Interviewer: A loop aspartate on our target, a DUF2171 domain-containing protein from Deinococcus, has several side chains of the starting nanobody gathered around it.

The target is: MELDNDLVSGLPIICADDFIHGHAESVESEYLVTTPMEDGQRHFIPLNVVDHVDDGVYLNITSDELQQLL

The nanobody, numbered sequentially along its chain, is: QVQLVETGGGLVQAGGSLRLSCVASGGFSNVYFIGWFRQAPGKERDFVAGIRIGDGSTYYQDSVKGRFTISRDNAKNTVYLQMNSLKPEDTAVYYCKALVLVGPGEQRVTTVWGRGTLVTVSS

How do they meet?

Designer: All structures and binding outcomes here are computational estimates, with nothing measured. That aspartate, D55, forms a salt bridge with the binder's K97. Binder CDR1 and CDR2 cover target G10 to P12 and H23, while CDR3 runs along target D18 to I20. Each trial mutates the best design so far, the parent.

Interviewer: Trial 1 is Y32W/Y59R/K97E. In CDR1, Y32 contacts target P12 and H23; in CDR2, Y59 contacts G10 and L11; in CDR3, K97 pairs with D55. Is it an improvement?

Designer: No, a large predicted regression, with no reliable pose. Glutamate probably repels D55, though the other mutations may contribute.

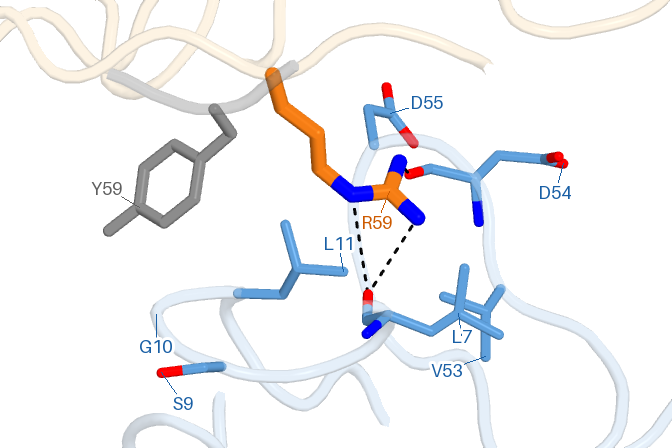
Y59R near target G10 and L11, with the old side chain gray, the new one orange and target residues blue. In every panel, a dashed line is a polar contact in that particular model; the text follows the consensus of the predictions, so the two can differ.

Interviewer: Rate Y59S/L99W/R108Y for affinity. Besides Y59, it replaces CDR3's L99, against target D55, and R108, against D18 and F19.

Designer: Strongly negative, most likely. The model cannot place this binder with confidence, so contacts offer no explanation.

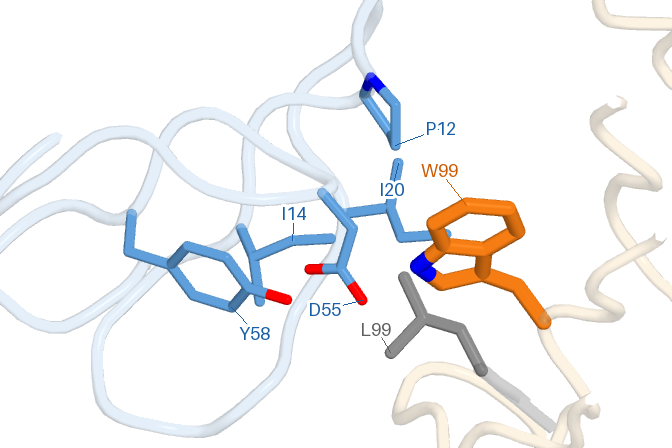
L99W near target P12, I14 and D55.

Interviewer: Alongside Y32, CDR2's R52 hydrogen-bonds to target G10 and H23, and CDR3's V109 rests on I14 and I20. Does Y32W/R52N/V109H tighten or loosen the modelled complex?

Designer: It loosens it greatly, leaving the pose uncertain. Polar histidine may suit those isoleucines poorly.

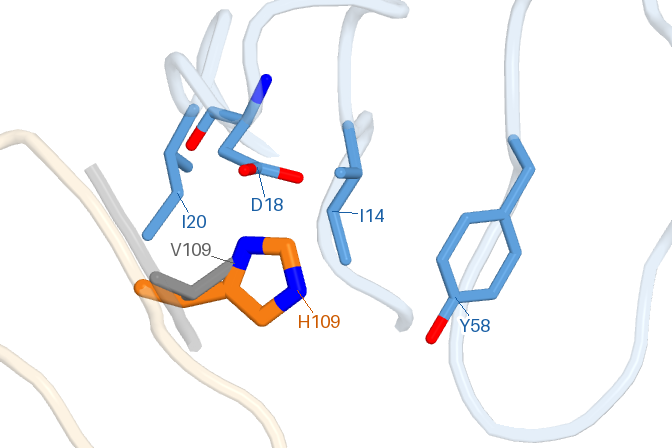
V109H near target I14, D18 and I20.

Interviewer: Y32V/Y59W/L99H revisits the contacts with target H23, G10 and D55. Is the binder stickier?

Designer: No, far less sticky in the prediction, with no settled pose. Valine cannot keep Y32's side-chain hydrogen bond, which might contribute.

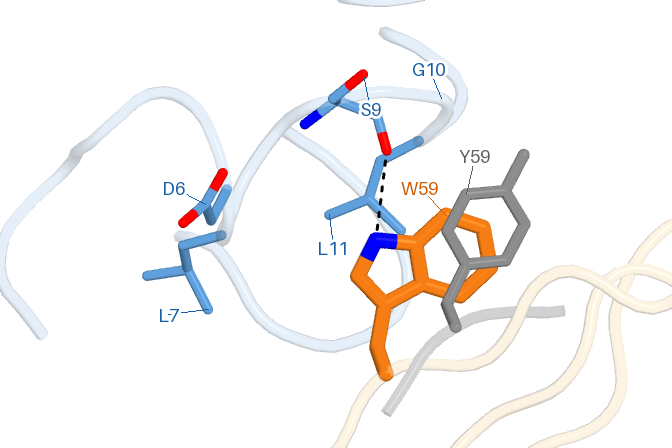
Y59W near target S9, G10 and L11.

Interviewer: Y32E/R52I/V102Q changes both partners of target H23, plus a CDR3 residue without steady contact. Is binding worse or better?

Designer: Better, as computed, making this the parent. E32 keeps the H23 hydrogen bond and P12 contact, I52 lies against G10, and Q102 stays clear. Binder F33 gains L11, while R108 loses D18. A carboxylate may suit the histidine, but no mutation is isolated.

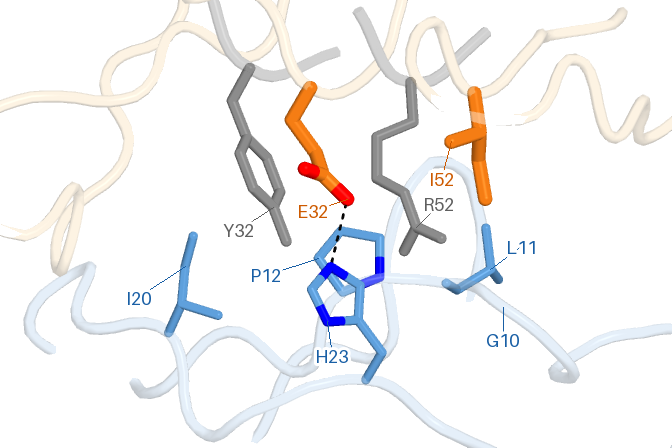
Y32E/R52I near target G10, P12 and H23.

Interviewer: Does E32Q/F33Y/Q107Y improve on that? E32 bonds to target H23, CDR1's F33 touches L11 and D55, and CDR3's Q107 pairs backbones with I20.

Designer: No, the prediction is a major regression without a dependable pose, and the cause is unclear.

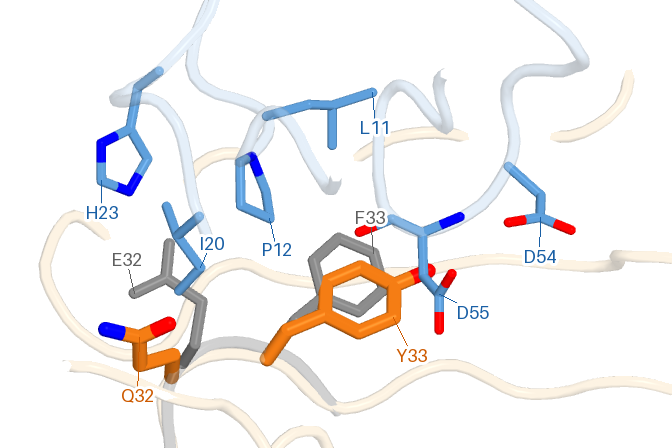
E32Q/F33Y laid onto the parent's pose, near target L11, H23 and D55.

Interviewer: Rate F33Y/L101M/E106D, which combines that ring change with two CDR3 positions that only graze target I20.

Designer: Very negative, most likely, and the pose is unresolved. Both F33Y variants lose, so its hydroxyl may fit badly, although it never appears alone.

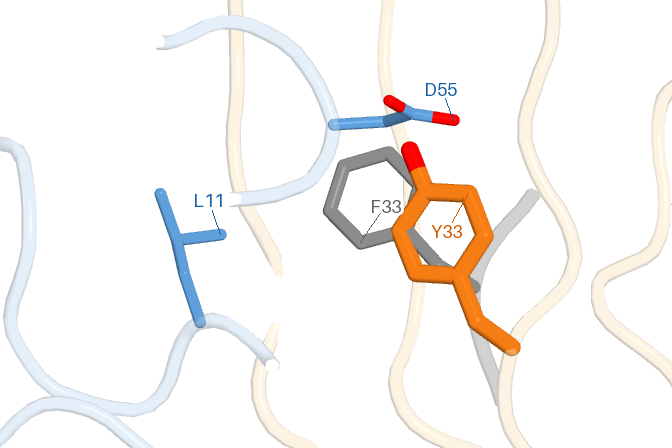
F33Y near target L11 and D55.

Interviewer: In the parent, I52 touches target G10, Y59 touches L11 and bonds to S9's backbone, and L99 meets D55. Does I52L/Y59R/L99K tighten the complex?

Designer: It loosens the modelled complex badly, yielding no trustworthy pose. Offering lysine near D55 is not enough in this combination.

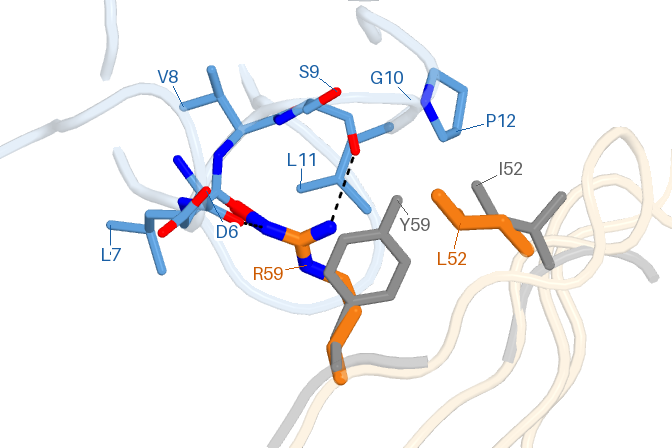
I52L/Y59R near target S9, G10 and L11.

Interviewer: Q107 bonds to target I20 through its backbone, and CDR3's T111 has no steady contact. Does Q107N/T111N make the binder stickier?

Designer: Yes, it is predicted to be stickier and becomes the parent. N107 keeps the backbone bond and adds contact with F19, while N111 brushes Y58. The shorter amide at 107 may sit more snugly, though either mutation could be responsible.

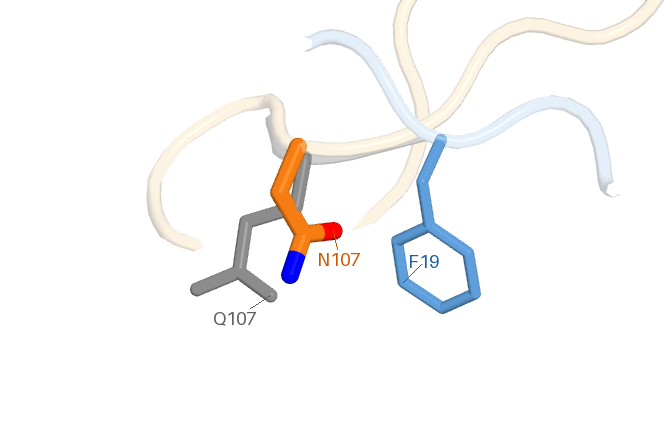
Q107N beside target F19.

Interviewer: Worse or better with F28I/F33W/L99F? CDR1's F28 makes no lasting contact, F33 touches target L11 and D55, and L99 touches D55.

Designer: Better in the model, so all three carry forward. I28 stays clear, W33 bonds to G10's backbone and covers L11 and P12, and F99 spans P12, I14 and D55. Larger rings plausibly cover this hydrophobic patch more fully. The binder's framework adjusts too: R45 forms a salt bridge with D54, which F37 and F47 release, and F47 gains L11.

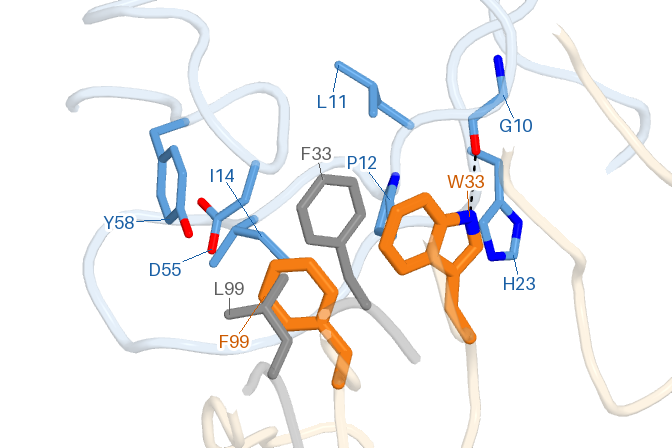
F33W/L99F near target G10, L11, P12, I14 and D55.

Interviewer: Is L101I/R108F an improvement? L101 skims target I20, while R108 now bonds to D17's backbone and lies on D18 and F19.

Designer: No, a steep computed regression. F108 still meets D18 and F19 but lacks the hydrogen bond, and I101 loses touch, although N107 gains packing on I20. This acidic loop probably prefers a positive hydrogen-bond donor.

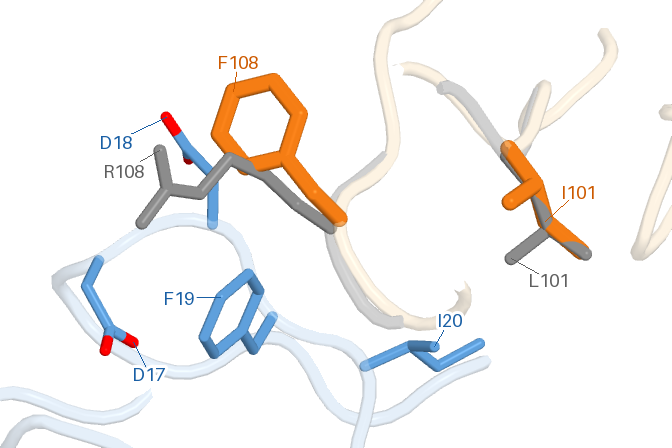
L101I/R108F near target D17, D18, F19 and I20.

Interviewer: Rate W33Q/F99I/N107P. It replaces the rings over target P12 and the backbone partner of I20.

Designer: Heavily negative, most likely, with no credible pose. Aromatic surface disappears, and proline has no backbone NH to donate; either could matter.

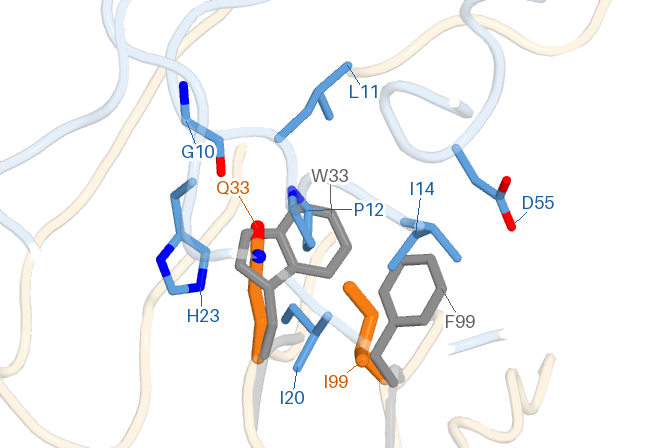
W33Q/F99I laid onto the parent's pose, near target L11, P12 and I14.

Interviewer: Y59 now rests on target S9 and G10, R108 on the D17 loop, and N111 lightly on D55 and Y58. Does Y59I/R108S/N111F tighten or loosen things?

Designer: The modelled complex loosens sharply and its pose becomes doubtful. Losing either the tyrosine or the arginine could explain it.

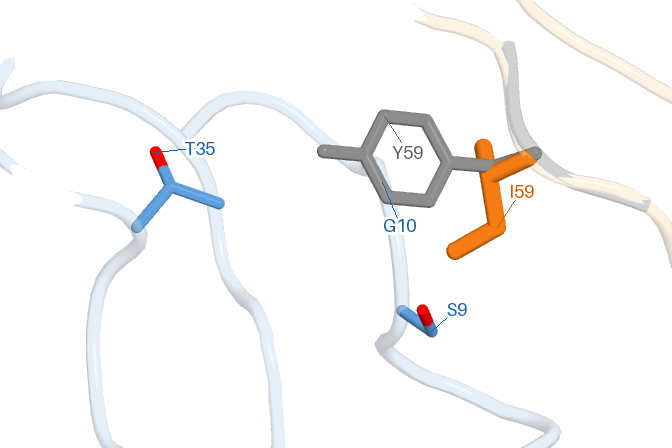
Y59I laid onto the parent's pose, near target S9, G10 and T35.

Interviewer: Is I52Q/K97N/V109H stickier? I52 now touches target H23, K97 pairs with D55, and V109 touches I20 and bonds to D18's backbone.

Designer: No, much less sticky by prediction. Q52 and H109 retain those contacts, but N97 trades the salt bridge for a hydrogen bond. W33 loses its bond to G10, and N107 its bond to I20. Lost charge pairing and a disturbed CDR3 are both plausible causes.

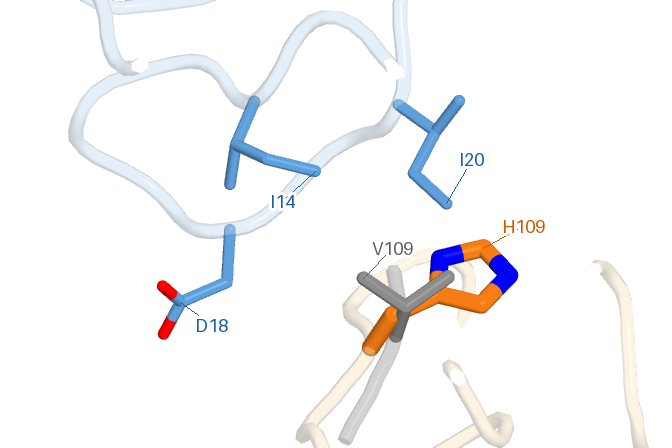
V109H near target I14, D18 and I20.

Interviewer: Worse or better with I52R/Y59L/N111Q, at the contacts with target H23, S9 and G10, and Y58?

Designer: Far worse, as modelled. R52 hydrogen-bonds to H23, L59 shifts to L11, and Q111 grazes D18 and Y58. But W33's bond to G10 goes, as does framework W113's contact with D55. A new hydrogen bond apparently need not repay such losses.

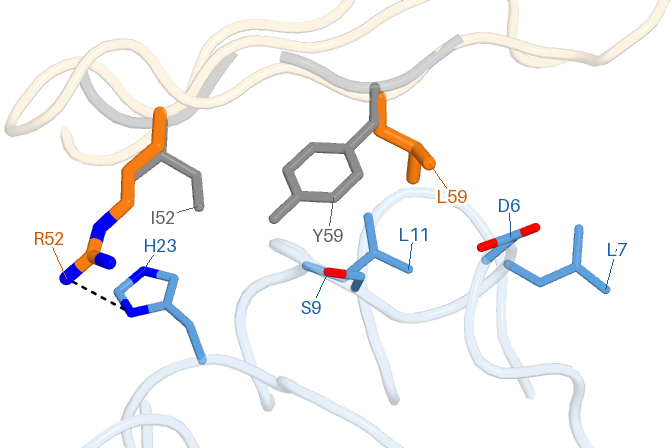
I52R/Y59L near target S9, L11 and H23, with the old binder laid onto the new pose.

Interviewer: E32Y/W33F/F99L restores starting residues where the parent touches target I20, H23, G10 to P12, I14 and D55. Is that an improvement?

Designer: No, a large predicted regression, and the pose moves. Y32 bonds to G10 and H23, but F33 and L99 no longer reach P12, L99 misses I14, and R45's salt bridge disappears. That supports the replaced trio as a group.

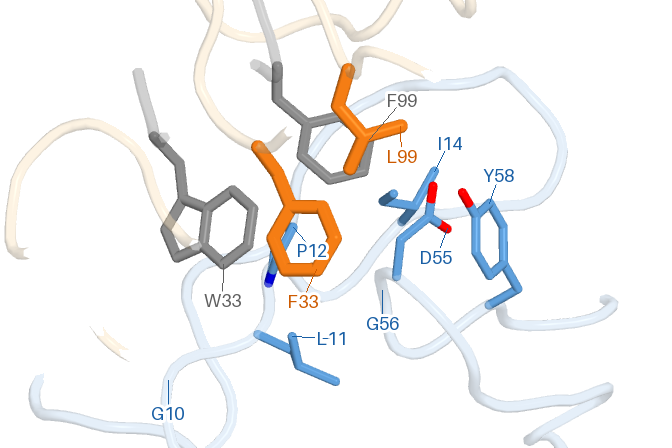
W33F/F99L near target L11, P12, I14 and D55.

Interviewer: Rate N107E/V109F. These positions pair backbones with target I20 and D18, and touch F19 and I20.

Designer: Strongly negative, most likely, without a convincing pose. Glutamate near an acidic loop or a bulky ring might upset that pairing.

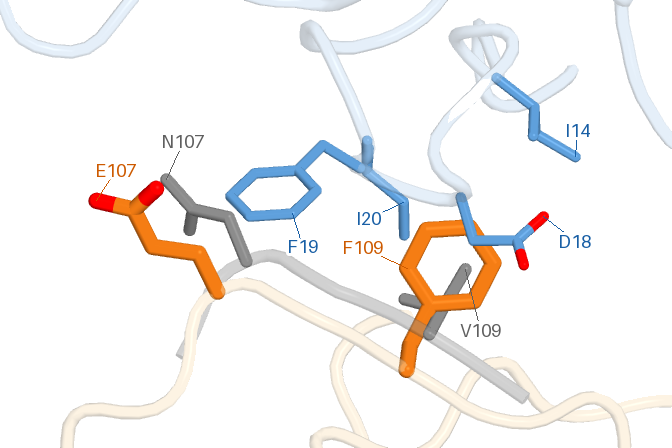
N107E/V109F near target I14, D18, F19 and I20.

Interviewer: Which design comes out best?

Designer: The one from trial 10, carrying F28I/Y32E/F33W/R52I/L99F/V102Q/Q107N/T111N. Its interface is confidently modelled, and it is predicted to bind far better than the start.

Its sequence is: QVQLVETGGGLVQAGGSLRLSCVASGGISNVEWIGWFRQAPGKERDFVAGIIIGDGSTYYQDSVKGRFTISRDNAKNTVYLQMNSLKPEDTAVYYCKAFVLQGPGENRVTNVWGRGTLVTVSS

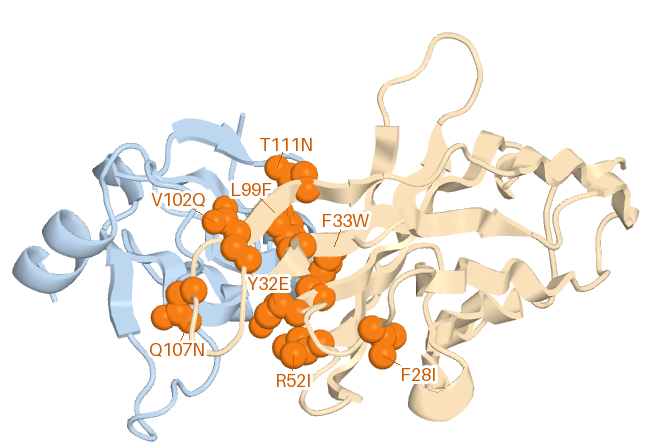
The whole final complex, target pale blue and binder pale orange, with side chains that differ from the start as orange spheres.

Interviewer: What does this target want from a binder?

Designer: The predictions favor W33 and F99 over the target's L11, P12 and I14, with E32 and I52 at H23 and Y59 against S9 and G10. They favor positive side chains at its acidic loops: K97 for D55, R45 for D54, and R108 by D17 and D18. Compact N107 and V109 suit the backbone pairing with I20 and D18.

They disfavor replacing Y59, removing the charge at 97 or 108, enlarging 109, or shrinking the rings at 33 and 99. Nor is any ring enough, since variants with Y33 or W99 fare badly. Because the mutations always come in groups, each single-position preference remains an inference.